A binder for the plasmid stabilization system protein of Desulfovibrionaceae faced a largely helical site where nonpolar side chains lay among acidic and basic ones. It had to cover the former without burying the latter unpaired. All structures and binding effects described here were computed, not measured.

Target sequence: MLIKWAESAHRDIAAILRYFIEIQEKDVGQHLVKRLFATVDILAEFPNSGRPGQVKGTRELVIPDQSYVLVYKVTDHVEIARVLHSRQRWP

Starting antibody Fv: VH: EVKLVESGGGLVKPGGSLKLSCAASGFTISDSIMSWVRQTPEKRLEWVATIYVPYGIIYSLDSVKGRFTFFRDNARNTLYLQMSSLRSEDTAMYFCSRKETGVSLAYWGQGTLVTVSS VL: DVLMTQTPLSLPVGLGDQASISCRSSQSLVLYKDFQPLEWYLQKPGQSPKLLIYKVSNRFSGVPDRFSGSGSGTDFTLKISRVEAEDLGVYYCFQGLVDPSTFGGGTKLEIK

This is the structural model for those sequences.
């Protein structure tokens, strides 16, 4: 399936990378981006691999070995909506 | 149409430097994941580096770290590989390549030859 | 590093014959379910490598259906059902799972 990126997802990634640079953990942020793109490749083939998301019409897939979650939508394509820390807020 | 054209190869002595170019057309390099792959005289293929251009993130062979640097010029839609402290084992045809979703090295340029010889 | 071992190193065939090329990895290439970043490339004489197969068995755009890939885990196969003259060259397998990404040593397909 085709992958599309929402501007909010790009802003999320940029903010995460900036945070890791600020705390002098740049390598952690870089590893996250690599795992993120591997996870997106999985979604292109297995778009329903994530759990139903908190927002109606979304799904969520945990980035392997990371504390972050991809929030995405599946229509005739996969749209990456957000990249969020996995630790909180879902029932 | 996706197109990649490498240039800047040549003959250089050990310890020397070269700057390779990968000019892209048909897509925007600043939105792309790009790789360098080299082919030795024995026809072995060796991945050299992957650059996540939007984020400036670079993964490379340990053997080239500190000697090869990677940068881009978004206005020229071109990726560069600055090589220094070159060794005879760096002799190869150097290709750049563009990733697509689910595909590591989907499109390749024609390559540019680097020969490191005394 | 993940070692990619191809056999045979040279494969002479007659036109119209079936050809089969093996690639074995030193560790499993499974990332998720059936997702395995195992790719096959063909380098024709005087050309750059070109993608044939990605994710074990998916043909890239413009690749004829006589090419097929199969396998799982550590053992992978590329088959050509009816070899044509345009298929001659060197075939490489590639893993994109573990850094550094690695290629097989190549298999030269040639007319006997």

Binder residues carry the prefix HC (heavy chain) or LC (light chain), and unprefixed residues belong to the target. Numbering is sequential along each chain. Each design was built on the current lead, initially the starting Fv.

## Design 1: HC Y55R and LC F35L

Together, HC Y55R and LC F35L were expected to lower affinity sharply. In the lead, HC Tyr55 of CDR-H2 lay against Ile13, Leu17 and Phe37, and LC Phe35 of CDR-L1 against Asp41 and Ile42. The variant could not be placed reliably. A charge facing nonpolar residues may have been costly, as may the loss of either ring.

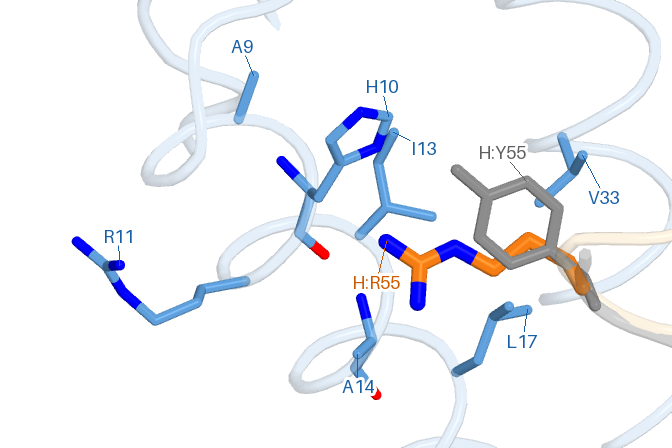
HC Y55R is overlaid on the earlier pose near His10, Ile13 and Leu17, with the old side chain gray, the new one orange and target residues blue. Only one of the repeated predictions is pictured each time, with dashes for its possible hydrogen bonds; the text goes by what most predictions agree on, which may be fewer bonds.

## Design 2: HC I33K

The HC I33K variant, modelled with the target, was seemingly a weaker binder. HC Ile33 of CDR-H1 had rested on Phe37, and with lysine no dependable pose emerged. A flexible, charged side chain was probably a poor cover for that ring.

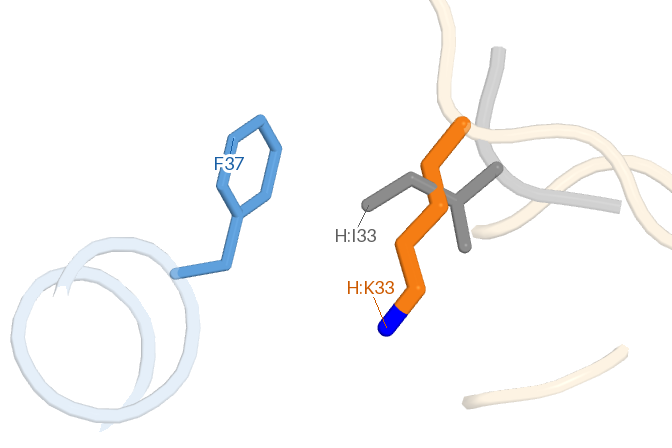
HC I33K is shown beside Phe37.

## Design 3: HC I33Y and HC Y59S

With HC I33Y and HC Y59S in place, predicted binding was far worse. HC Tyr59 of CDR-H2 had lain along Gln30 and Lys34, hydrogen bonding to the Gln30 backbone. The new binding mode was uncertain: serine may have left a gap, or the bulky HC Tyr33 may have crowded Phe37.

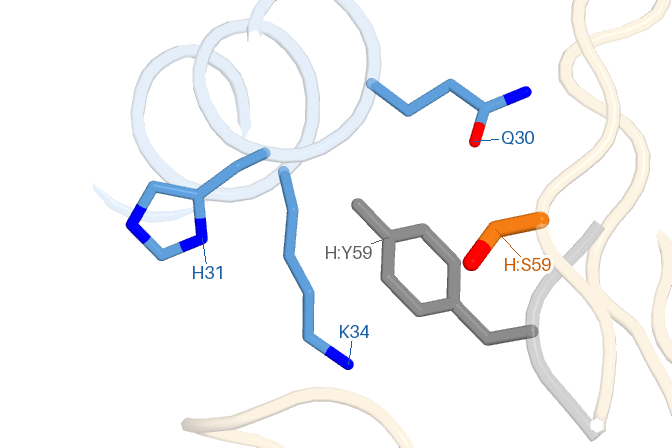
HC Y59S is shown with Gln30, His31 and Lys34.

## Design 4: HC T101Y

HC T101Y was predicted to strengthen binding. In CDR-H3, threonine had only grazed Ile3, Asp41 and Ala44, whereas tyrosine packed against Ile3 and Val40 and hydrogen bonded to Trp5. LC Phe35 also gained contact with Phe46. The longer side chain apparently reached underused surface, offering both a ring and a polar tip. This design became the lead.

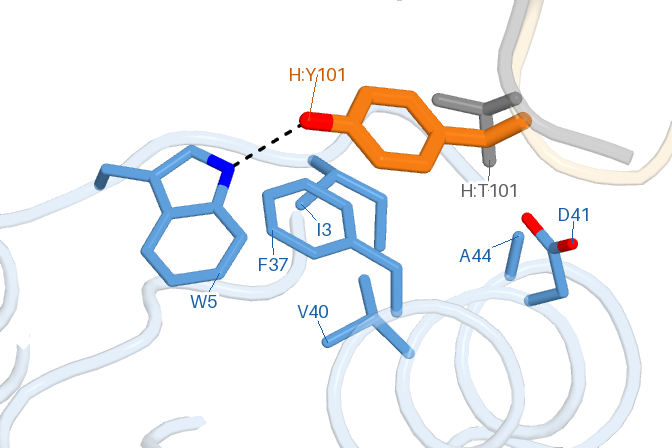
HC T101Y is shown among Ile3, Trp5, Val40 and Asp41.

## Design 5: HC Y101S

The binder with HC Y101S fell far short of the current lead in the predictions. No reliable pose replaced the tyrosine's contacts with Ile3, Trp5 and Val40. Serine, like the earlier threonine, offered a hydroxyl on a short side chain, suggesting that this position needed reach and bulk.

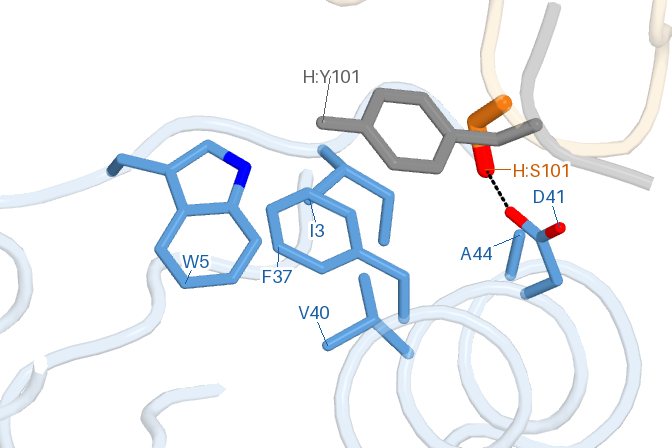
HC Y101S is shown facing Ile3, Trp5 and Val40.

## Design 6: HC Y55D and HC I57E

Against the current lead, the variant with HC Y55D and HC I57E was computed to bind far more weakly. The original CDR-H2 residues had together covered Ile13, Leu17, Gln30, Val33 and Phe37, with HC Tyr55 hydrogen bonding to His10. The variant found no convincing placement, probably because carboxylates are costly to strip of water against such nonpolar surface.

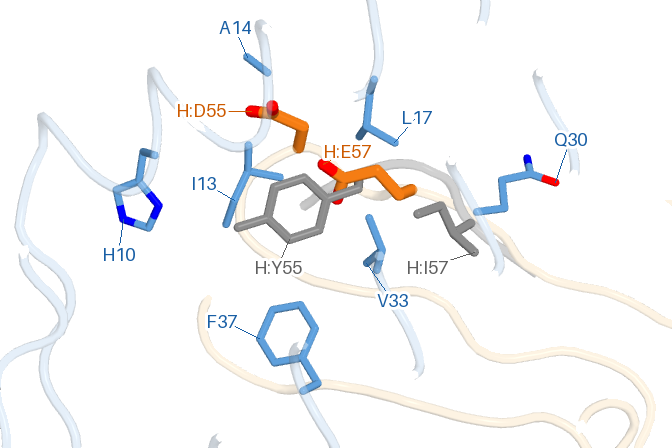
HC Y55D and HC I57E are shown near Ile13, Leu17, Val33 and Phe37.

## Design 7: HC P54K and LC V98L

HC P54K with LC V98L was expected to raise affinity. In CDR-H2, lysine lay against His10, where proline had made no lasting contact. Neither residue at LC position 98, in CDR-L3, touched the target consistently. Elsewhere, packing was gained at Gln30, Lys34 and Ala38, while CDR-L1 lost contacts with Glu45 and Phe46. The benefit may have come from the lysine or from loop adjustments, and both changes were carried into the new lead.

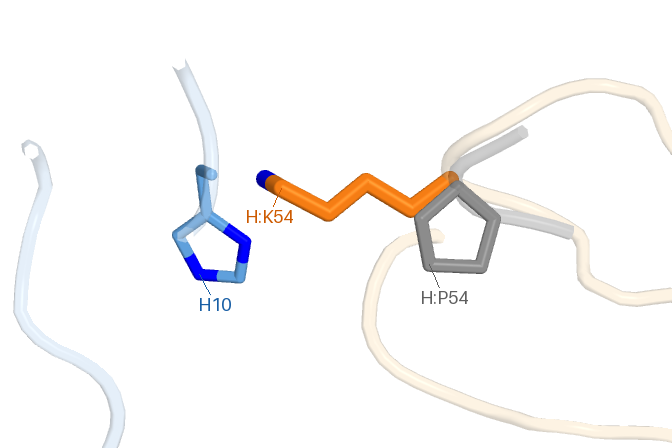
HC P54K is shown beside His10.

## Design 8: HC K54D and LC F35Q

In the modelled complex, HC K54D with LC F35Q gave a much weaker binder. The short aspartate scarcely reached His10. Glutamine kept the phenylalanine's contacts with Ile42 and Phe46 but not Asp41. Reduced packing at either position could have been responsible, and new light-chain hydrogen bonds to Asp41 and Glu45 evidently did not compensate.

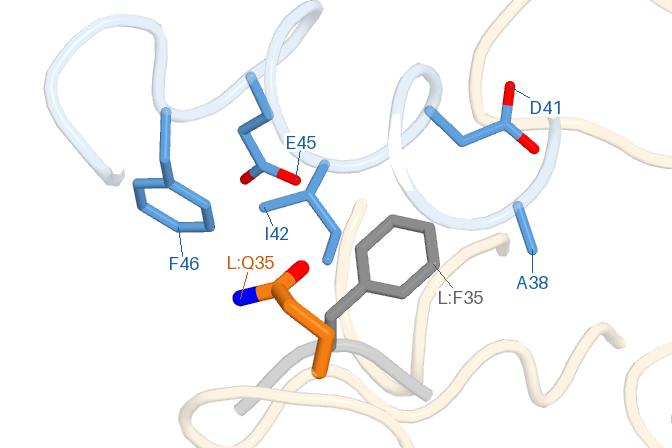
LC F35Q is shown with Asp41, Ile42 and Phe46.

## Design 9: HC Y59F

With HC Y59F in place, the binder was predicted to bind better. Removing the hydroxyl sacrificed hydrogen bonds to the backbone of Gln30 and His31, but the ring now packed against His31 as well as Gln30 and Lys34. LC Leu31 also reached Arg35. Those hydrogen bonds may not have repaid the cost of desolvating the hydroxyl. This design became the lead.

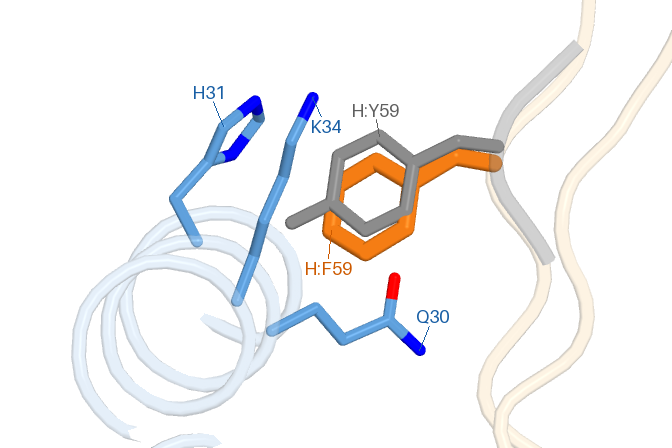
HC Y59F is shown against Gln30, His31 and Lys34.

## Design 10: LC F35Y

LC F35Y left predicted binding essentially unchanged. Tyrosine preserved the contacts with Asp41 and Ile42 and added Phe46, but formed no hydrogen bond to the target. Either ring seemed adequate, and the lead kept phenylalanine.

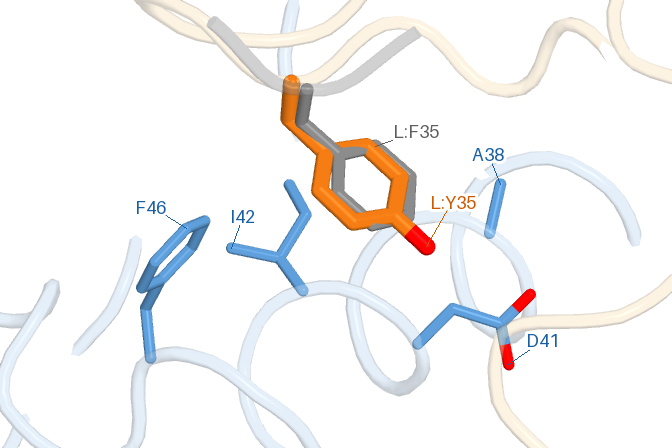
LC F35Y is shown with Asp41, Ile42 and Phe46.

## Design 11: LC K55Y

The binder with LC K55Y roughly matched the current lead in computed affinity. This CDR-L2 change exchanged a salt bridge with Glu45 for packing against Asp41 and Glu45 and a hydrogen bond to the Ile42 backbone. LC Tyr54 gained a hydrogen bond to Glu45, while LC Asp99 lost its salt bridge with Lys34. Gains and losses appeared to cancel, and lysine was retained.

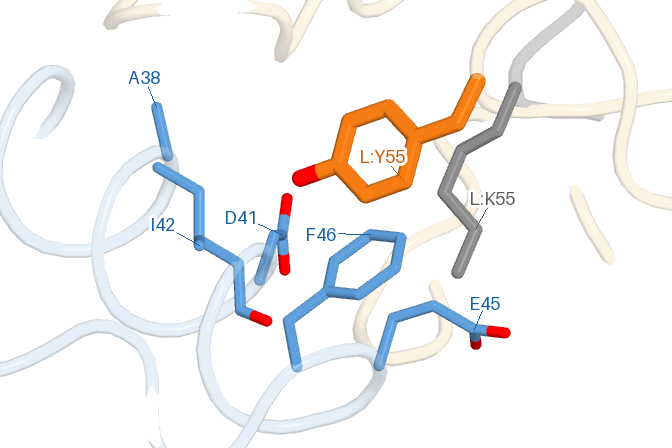
LC K55Y is shown near Asp41, Ile42 and Glu45.

## Design 12: HC I33V

The HC I33V variant and the current lead were predicted to bind about equally. Valine still rested on Phe37, suggesting that a compact, branched hydrocarbon sufficed where lysine had not. Isoleucine stayed in the lead.

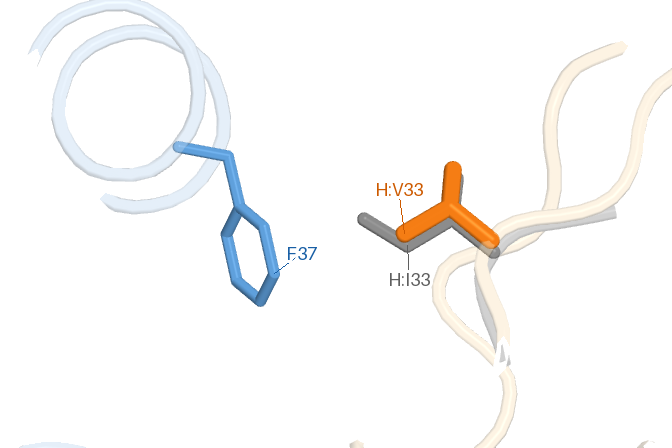
HC I33V is shown beside Phe37.

## Design 13: HC I57Y and HC G102N

HC I57Y with HC G102N was expected to lower affinity. Tyrosine kept Leu17 but left Gln30 and Val33 for His10, Ile13 and Phe37. In CDR-H3, asparagine preserved the glycine's backbone hydrogen bond to Asp41 and added further contact there. However, HC Ile33 lost Phe37, HC Tyr52 lost Lys34 and HC Lys54 lost His10. The larger side chains may have displaced their neighbours, and neither was kept.

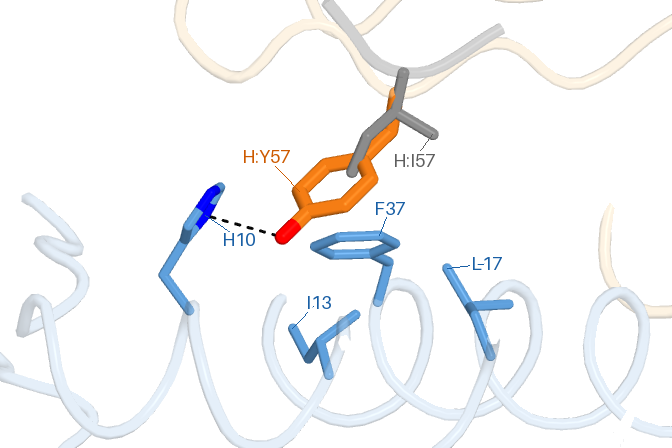
HC I57Y is shown near His10, Ile13, Leu17 and Phe37, with the old binder overlaid on the new pose.

## Design 14: LC G96E and LC D99R

Modelled with the target, the variant carrying LC G96E and LC D99R seemed a far weaker binder. In CDR-L3, LC Asp99 had formed a salt bridge with Lys34 and a hydrogen bond to His31, while LC Gly96 just brushed Lys34. No trustworthy pose was obtained. Arginine may have repelled Lys34, or glutamate may not have fitted in place of glycine.

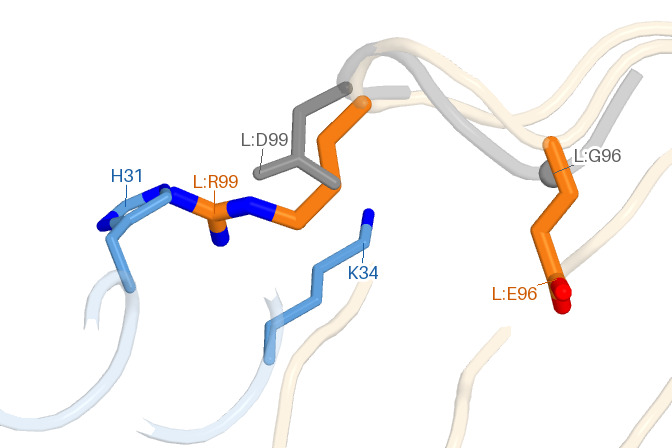
LC D99R and LC G96E are overlaid on the earlier pose near His31 and Lys34.

## Design 15: HC F59Y and LC Y32S

With HC F59Y and LC Y32S in place, predicted binding was worse. HC Tyr59 regained its hydrogen bond to the Gln30 backbone but lost packing on His31, undoing design 9. In CDR-L1, LC Tyr32 had covered Ile42, Ser49 and Leu61, whereas serine hardly reached Ile42. Both changes plausibly contributed, although the serine was never tested alone.

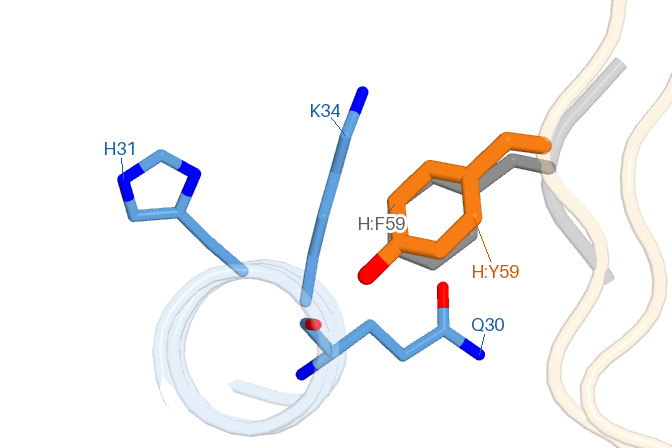
HC F59Y is shown with Gln30, His31 and Lys34.

## What the site favored

Design 9 was the best overall, combining HC P54K, HC Y59F, HC T101Y and LC V98L. It had a confidently modelled interface and was predicted to bind far better than the starting Fv.

Final sequence: VH: EVKLVESGGGLVKPGGSLKLSCAASGFTISDSIMSWVRQTPEKRLEWVATIYVKYGIIFSLDSVKGRFTFFRDNARNTLYLQMSSLRSEDTAMYFCSRKEYGVSLAYWGQGTLVTVSS VL: DVLMTQTPLSLPVGLGDQASISCRSSQSLVLYKDFQPLEWYLQKPGQSPKLLIYKVSNRFSGVPDRFSGSGSGTDFTLKISRVEAEDLGVYYCFQGLLDPSTFGGGTKLEIK

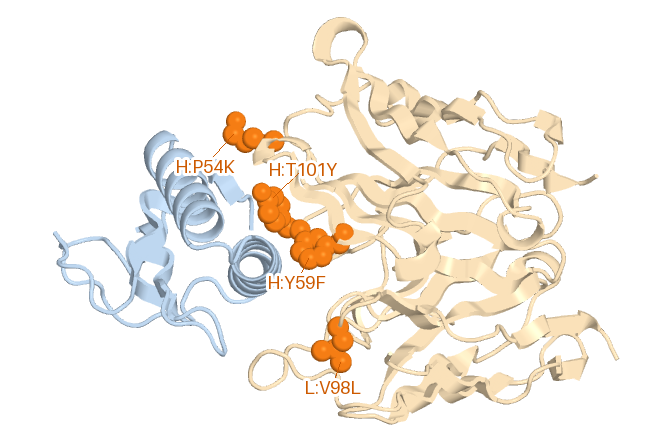
The final complex is shown with the target pale blue, the binder pale orange and the changed side chains as orange spheres.

The predictions favored broad nonpolar coverage. Single changes supported tyrosine at HC 101, reaching Ile3, Trp5 and Val40, and phenylalanine at HC 59, along Gln30, His31 and Lys34. Isoleucine or valine suited HC 33 against Phe37, and either phenylalanine or tyrosine suited LC 35 against Ile42. Paired changes argued, less directly, for keeping HC Tyr55 and HC Ile57 over the patch around Leu17, HC Lys54 beside His10 and LC Tyr32 over Ile42 and Leu61.

The best model also paired HC Lys99 and the HC Gly102 backbone with Asp41, LC Asp99 with Lys34, and LC Lys55 with Glu45, although tyrosine served about as well in that last position. The predictions disfavored designs that put charges on the nonpolar patch, cut contacting rings down to serine, enlarged HC 57 and HC 102 together, or set a positive charge against Lys34.